Reading the interface of a minibinder for zinc-containing ferredoxin-1

The target is zinc-containing ferredoxin-1 from Sulfurisphaera tokodaii.

Target sequence: GIDPNYRTNRQVVGEHSGHKVYGPVEPPKVLGIHGTIVGVDFDLCIADGSCINACPVNVFQWYDTPGHPASEKKADPVNEQACIFCMACVNVCPVAAIDVKPP

Starting binder sequence: DLERRRLKKKVRKYLRALKNSYKYTHEYMSEELRRLFIDEIKFMRKALREDTIDGHEKALIGLENVIKAFLKEIRQ

In silico complex, binder last:
Amino acid sequence: GIDPNYRTNRQVVGEHSGHKVYGPVEPPKVLGIHGTIVGVDFDLCIADGSCINACPVNVFQWYDTPGHPASEKKADPVNEQACIFCMACVNVCPVAAIDVKPP
Amino acid sequence: DLERRRLKKKVRKYLRALKNSYKYTHEYMSEELRRLFIDEIKFMRKALREDTIDGHEKALIGLENVIKAFLKEIRQ
């Protein structure tokens, strides 16, 4: 599953849609972890979609990732600032790709 | 009937989410915000018991208002 300490263990290597990207990143096969409040490990995400369905505040949107071996789309935490810390997305992800940092 | 069931499922799902949100964040809330959460949780429970389209719709509007208050207070 996602490293629960990724925010300290990884370097920020970019930004995407208003959220930070935690490295390493070597597209298309290594995409890193997207988001700070709500982190999605793009290298684990299999495009299950349960997180999108569970979120009451629409944190996630589909983002195309052509060439990635786990899936060619990812649940991108575009609206992580809207998170209310319910943990629904963490609990429903079948590959444990999501971590949420409470205030 | 199908719309009623759809709304009921949504209210049930988001009631669980709101309760968990409260569990993890109540220590950071003002008394006023805590009251808003508790009142909406009670309202959503009542809406599920009564199981009407109108009740479910009002519960979801109330949820939107509580979320807005949460973000205004907790997000700076």
């Amino acid at each position: 599953g996602i490293d629960p300490n990724y925010r300290t263990n990884r370097q920020v290597v970019g930004e995407h849609s208003g959220h930070k990207v935690y490295g390493p990143v070597e597209p298309p096969k290594v995409l890193g972890i997207h988001g700070t409040i709500v982190g999605v490990d793009f290298d684990l995400c299999i495009a299950d979609g349960s997180c999108i369905n569970a979120c009451p505040v629409n944190v996630f949107q589909w983002y195309d990732t052509p060439g990635h071996p786990a899936s060619e789309k990812k649940a991108d935490p575009v609206n992580e600032q809207a998170c209310i810390f319910c943990m629904a997305c963490v609990n429903v992800c079948p590959v444990a790709a999501i971590d949420v940092k409470p205030p | 009937d199908l719309e009623r069931r759809r709304l009921k499922k949504k209210v049930r799902k988001y009631l669980r989410a709101l309760k968990n949100s409260y569990k993890y964040t109540h220590e950071y809330m003002s008394e006023e915000l805590r009251r808003l959460f508790i009142d909406e949780i009670k309202f959503m429970r009542k809406a599920l018991r009564e199981d009407t389209i109108d009740g479910h719709e009002k519960a979801l509007i109330g949820l939107e208002n509580v979320i807005k208050a949460f973000l205004k207070e907790i997000r700076q």

Every structure and outcome described here is a computed prediction, not a measurement.

Q: If we introduce N20->Q/I67->V/R75->H, should we expect the starting binder to improve?

A: No, expect no meaningful change. Binder Q20 lies against target C86 as the asparagine does, and the shorter V67 keeps target V57 while adding I84. Binder H75 reproduces the arginine's contacts, including hydrogen bonds to the target backbone at Q81 and C83. The starting binder remains the parent, the best design so far and the base for each new variant.

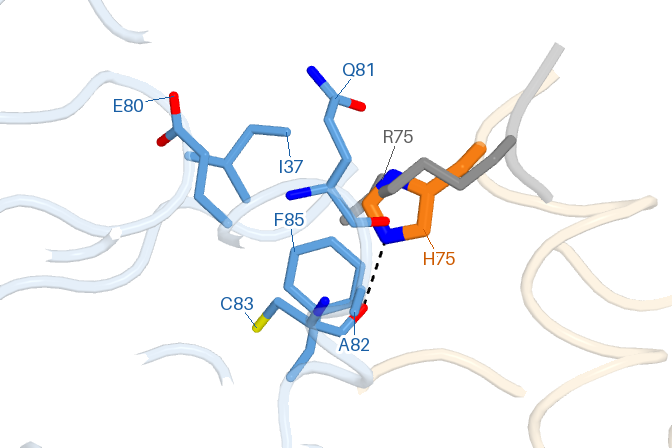
R75->H near target I37, Q81, C83 and F85, with the old side chain gray, the new one orange and target residues blue. Dashes in these pictures mark polar contacts in a single prediction; the text counts only contacts that most of the models share.

Q: Does the S21->V variant enhance binding to the target?

A: No, it is predicted to reduce binding greatly. S21, on the binder's first helix, sits against target I84 and C86 and hydrogen-bonds to the I84 backbone. Valine keeps both neighbours but has no hydroxyl for that bond, and binder F70 and R75 also lose target F85. The site seems to need a small, polar side chain, and S21 stays.

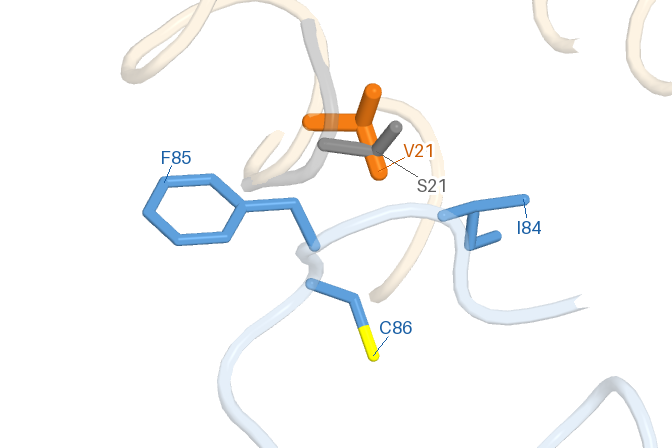
S21->V beside target I84, F85 and C86.

Q: Is there any binding penalty from K13->T/Y14->I/R75->Y?

A: None is predicted, and no bonus either. Binder T13 gives up the lysine's hydrogen bond to the backbone of target N53, and I14 only grazes target P56, where the tyrosine rests. Binder Y75 holds target Q81, F85 and the C83 backbone bond, but drops I37 and the Q81 bond. These losses appear affordable, and the parent is unchanged.

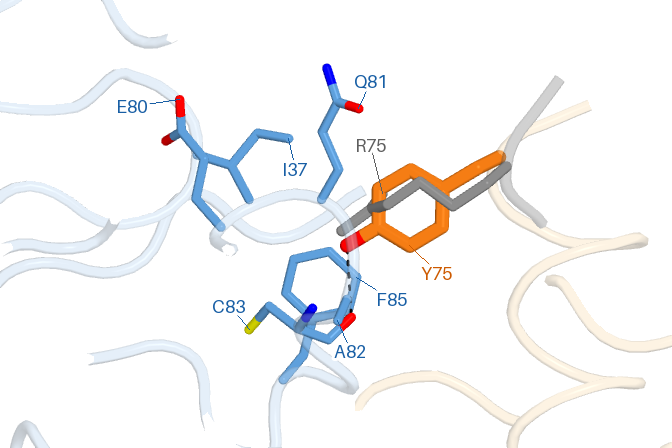
R75->Y with target I37, Q81, C83 and F85.

Q: Claim: the R75->H variant is a better binder than the parent. Agree or disagree?

A: Agree, it is predicted to bind slightly better. From the loop at the binder's end, histidine touches target Q81 and F85 and hydrogen-bonds to the C83 backbone. In this model it lacks the arginine's I37 contact and Q81 bond, so the contacts do not explain the gain. H75 is carried forward.

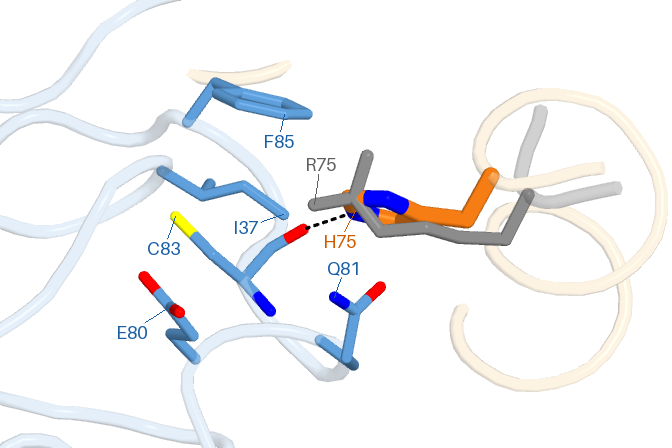
R75->H among target I37, Q81, C83 and F85.

Q: Would you expect S21->Y to help this binder engage the target?

A: No, it is expected to hinder engagement severely. The binder can no longer be placed reliably, so its new contacts cannot be read. A large aromatic ring probably cannot fit where serine approaches the backbone of target I84, even though tyrosine also carries a hydroxyl. The parent keeps S21.

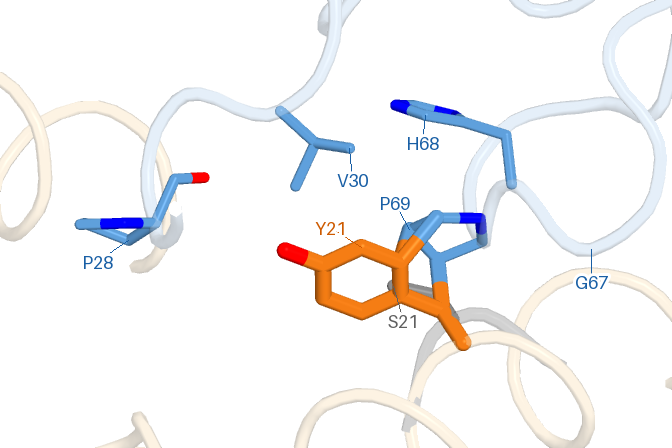
S21->Y, with the old binder laid onto the new pose and target P28, V30, H68 and P69 drawn.

Q: What do you predict Y24->L does to target engagement?

A: Probably no change. On the binder's first helix, leucine meets target M87 just as tyrosine does, suggesting that this methionine needs a nonpolar partner but not a ring. Nearby, binder N20 trades packing against target C86 for a hydrogen bond to its backbone. The mutation is not kept.

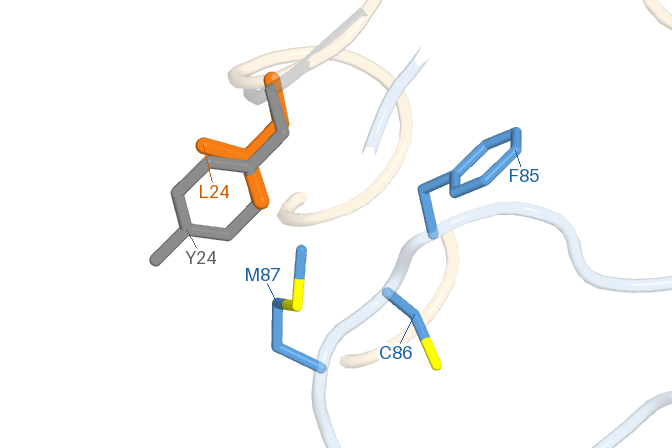
Y24->L next to target F85, C86 and M87.

Q: If we introduce A17->V/I67->W/F70->Y, should we expect the binder to improve?

A: No, expect a steep decline. Binder V17 and W67 each add target P56 to their contacts, and Y70 adds a hydrogen bond to the backbone of target I84, while binder S21 loses target C86. All three side chains grow, so crowding may outweigh the new contacts, though no single mutation can be blamed. The parent stands.

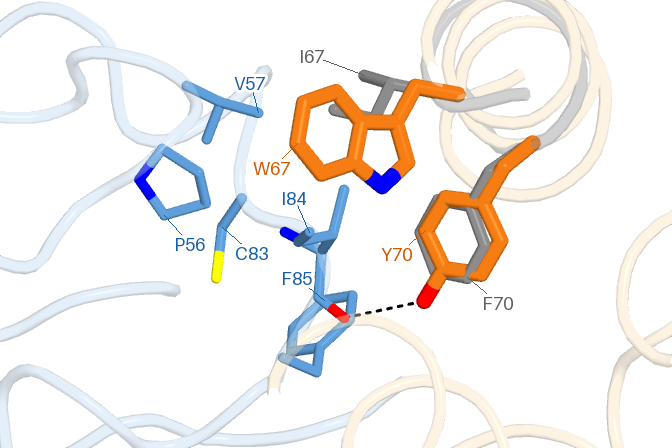
F70->Y and I67->W with target P56, V57, I84 and F85.

Q: Does the K13->Y variant enhance binding to the target?

A: No, it reduces predicted binding. The lysine's hydrogen bond to the backbone of target N53 gives way to one with A54, and the ring leans on target A54 and P56. Meanwhile binder A17 and S21 lose target C86, and binder I67 loses target V57. The ring may gain its foothold by shifting the rest of the interface, and K13 stays.

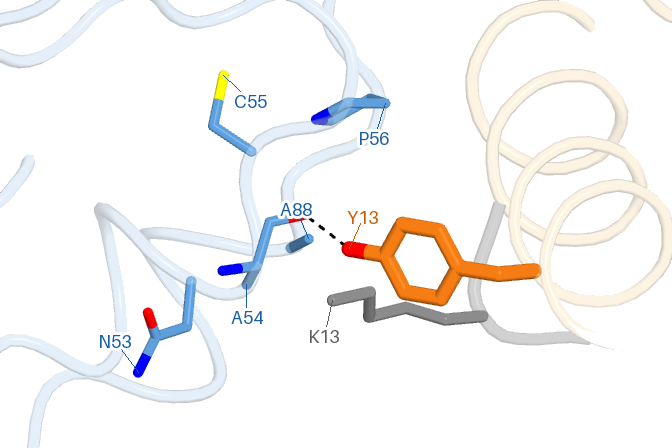
K13->Y near target N53, A54 and P56.

Q: Is there any binding penalty from S21->W/Y28->V/H75->W?

A: Yes, a large predicted penalty, and the binder's position becomes uncertain. In the parent, these residues hydrogen-bond to the target backbone at I84, P103 and C83, respectively. Tryptophan in place of the small serine is a likely cause, given the earlier results there, but the other mutations may contribute. None is kept.

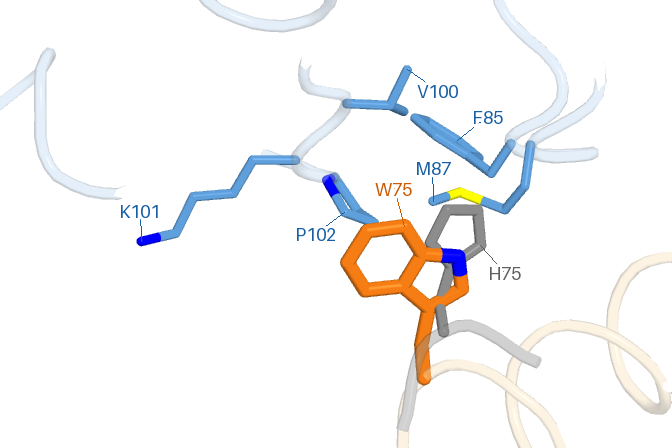
H75->W, with the old binder laid onto the new pose and target F85, M87 and P102 drawn.

Q: Claim: the N20->M/L63->F/L71->V variant is a better binder than the parent. Agree or disagree?

A: Agree, it is predicted to bind better. On the binder's third helix, L63 has no consistent partner, whereas F63 reaches target P56. Binder M20 and V71 keep their predecessors' contacts with target C86 and A82, although binder S21 loses C86. Aromatic rings often stack well on proline, which makes F63 a plausible but unproven source of the gain. All three mutations join the parent.

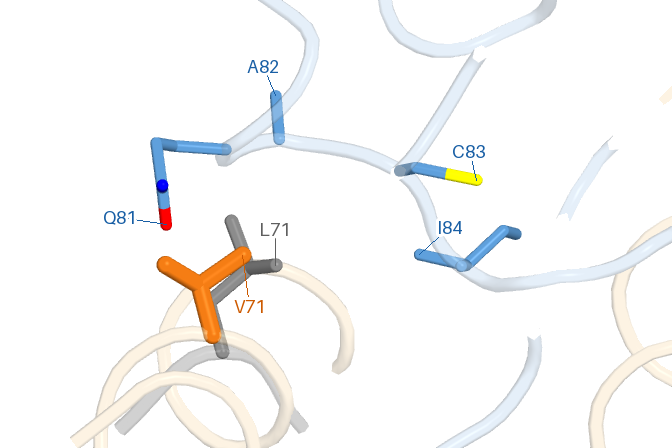
L71->V beside target Q81, A82, C83 and I84.

Q: Would you expect D1->S/Y14->N/Y24->M to help this binder engage the target?

A: Yes, it is expected to help slightly. Binder position 1 has no lasting target contact either way, N14 merely brushes target P56 where tyrosine lies against it, and M24 takes over the contact with target M87. Two flexible methionines may fit together well, but the contacts offer no clear explanation. All three mutations are carried forward.

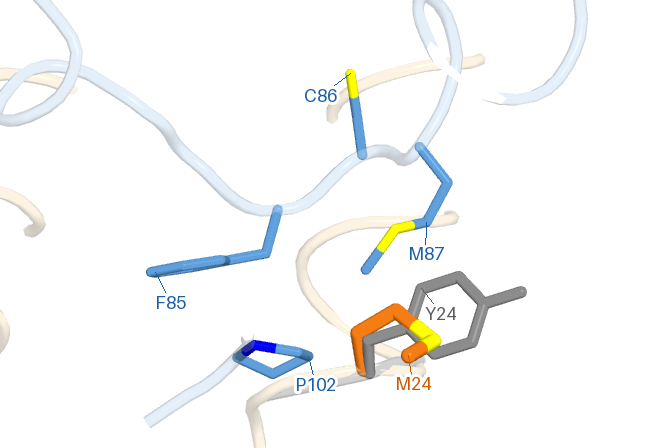
Y24->M with target F85, C86, M87 and P102.

Q: What do you predict K13->T/S21->W/H75->A does to target engagement?

A: Probably much weaker engagement, with no dependable binding arrangement in the model. The variant replaces the residues that hydrogen-bond to the target backbone at N53, I84, Q81 and C83. Bulk at binder position 21 is again suspect, and alanine is probably too short to do the work of H75. The parent is unchanged.

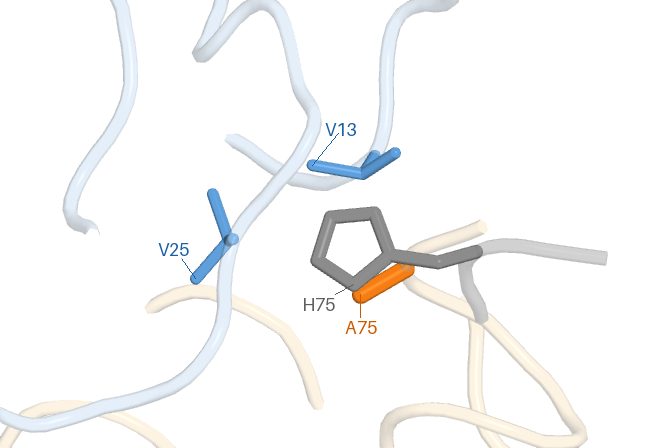
H75->A, with the old binder laid onto the new pose and target V13 and V25 drawn.

Q: If we introduce A17->I/M20->V/I67->V, should we expect the binder to improve?

A: No, expect a decline. Binder I17 still meets target P56 and C86, V20 meets C86, and V67 meets V57 and I84, so no lost partner accounts for it. Isoleucine and valine branch close to the backbone and may suit the first helix less well than alanine and methionine. The variant is set aside.

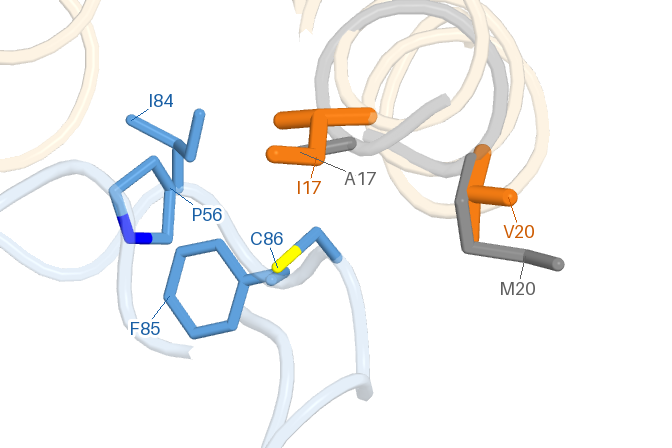
A17->I and M20->V near target P56, I84, F85 and C86.

Q: Does the K13->S/S21->L/F63->M variant enhance binding to the target?

A: No, predicted binding falls sharply, and the modelled complex is too uncertain to interpret. The leucine side chain cannot make the serine's hydrogen bond to target I84 and probably crowds that spot. The variant also removes the ring that covers target P56 and the lysine that reaches target N53, so the blame may be shared. The parent stands.

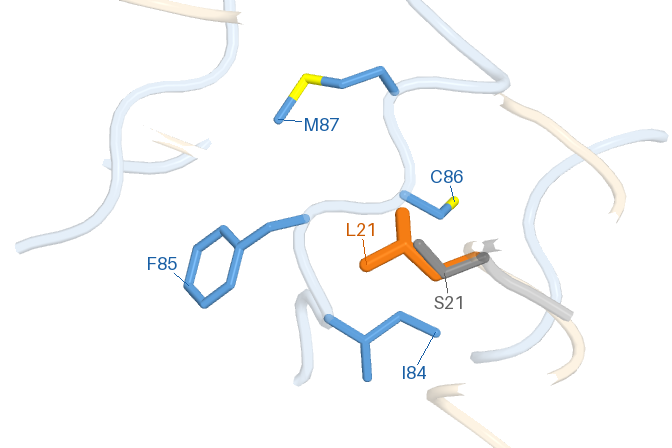
S21->L, with the old binder laid onto the new pose and target I84, F85, C86 and M87 drawn.

Q: Is there any binding penalty from M24->Y?

A: None is predicted, and no bonus either. The restored tyrosine touches target M87 as methionine does, and binder I74 picks up target P103. This suggests that M24 alone does not account for the slight gain it arrived with. The parent keeps M24.

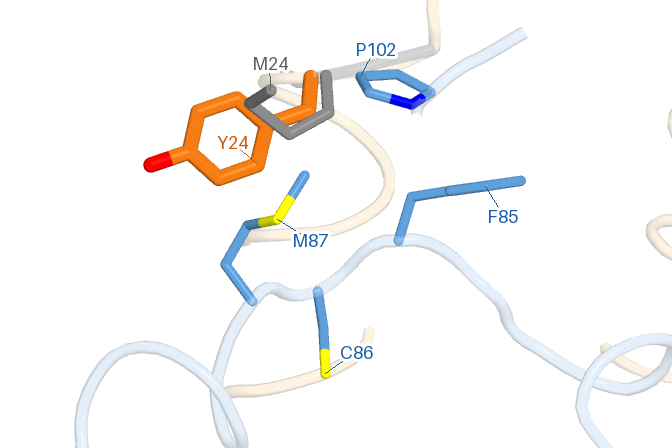
M24->Y beside target F85, C86, M87 and P102.

Q: Claim: the T25->F/V71->T/H75->T variant is a better binder than the parent. Agree or disagree?

A: Disagree; it is predicted to bind far worse. Binder F25 adds target P102 to its contacts with F85 and P103, but binder Y28 loses its hold on P103, perhaps displaced by the ring. The more polar T71 leaves target A82 and only skims Q81. Binder T75 retains just target F85, without the histidine's backbone hydrogen bonds. Both helices seem to be disturbed, and nothing is kept.

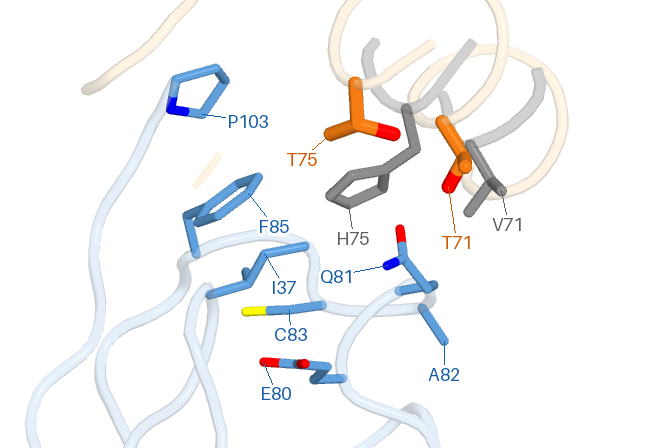
H75->T and V71->T with target I37, Q81, A82, C83 and F85.

Q: Would you expect N14->Y/M20->Q/K68->E to help this binder engage the target?

A: No, predicted engagement seems unaffected. Binder Y14 settles back onto target P56 and Q20 keeps target C86, while binder M24 loses target M87. Binder position 68 makes no regular contact with either charge, which may be why the reversal is tolerated. The parent is unchanged.

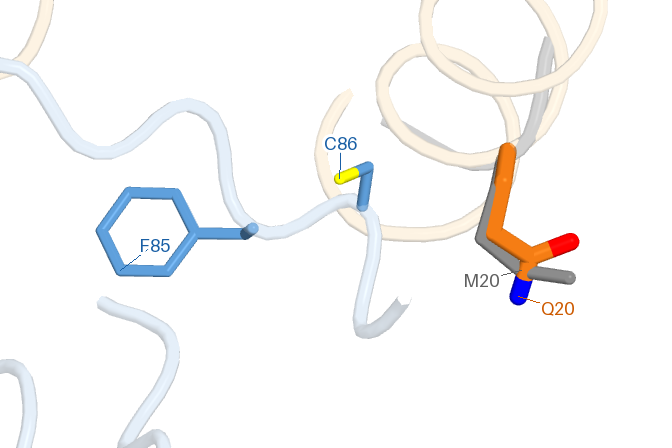
M20->Q next to target F85 and C86.

Q: What do you predict K13->V does to target engagement?

A: Probably no change. Valine loses the lysine's hydrogen bond to the backbone of target N53 and finds no stable partner. That bond therefore looks dispensable, and the earlier cost of tyrosine here more likely comes from its intruding ring. K13 stays.

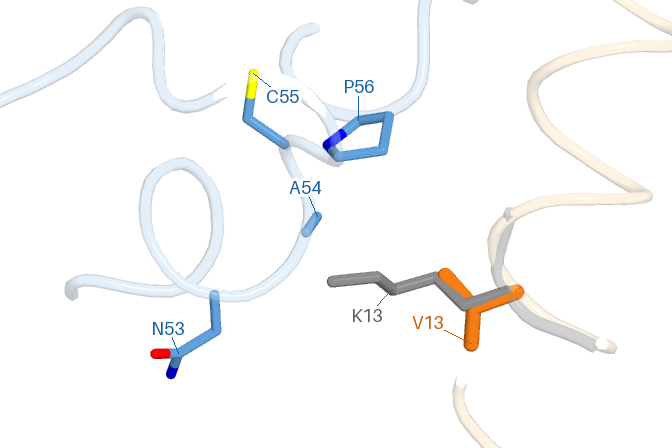
K13->V near target N53, A54, C55 and P56.

The best design overall carries D1->S/Y14->N/N20->M/Y24->M/L63->F/L71->V/R75->H. It is predicted to bind far better than the starting binder, and its interface is modelled with confidence.

Final binder sequence: SLERRRLKKKVRKNLRALKMSYKMTHEYMSEELRRLFIDEIKFMRKALREDTIDGHEKALIGFENVIKAFVKEIHQ

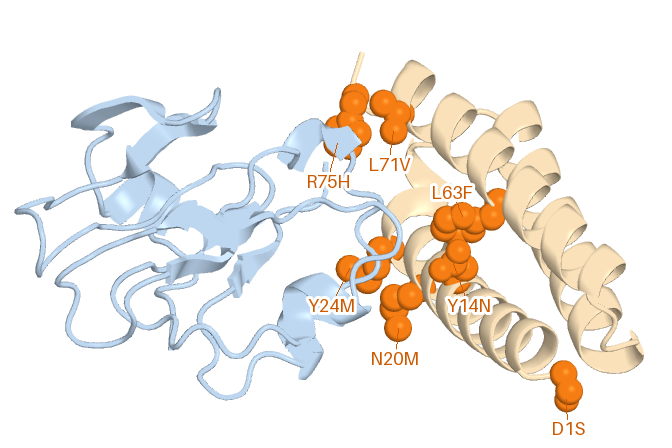
The whole final complex, with the target pale blue, the binder pale orange and side chains that differ from the start as orange spheres.

The predictions favor a binder that covers the target's nonpolar loop residues, P56, V57 and C83 through M87, while hydrogen-bonding to exposed backbone. The clearest preference is for a small, polar serine at binder position 21, facing target I84. Every variant with a larger residue there fares far worse.

Around that serine, the favored binder has a small A17 against target P56 and C86, an aromatic F63 on P56, and nonpolar I67, F70 and V71 over V57, I84, F85 and A82. Binder T25 and Y28 hold target P103. These preferences rest on combined mutations and are less certain. At binder position 75, the predictions favor a side chain that reaches the backbone of target C83, with histidine slightly ahead of arginine.

Binder position 24 accepts methionine, leucine or tyrosine against target M87, and positions 13, 14 and 20 allow some variety. The changes to avoid are enlarging S21, placing tyrosine at 13 and, more tentatively, adding bulk at 17, 25, 67 or 70 or cutting 75 down to alanine or threonine.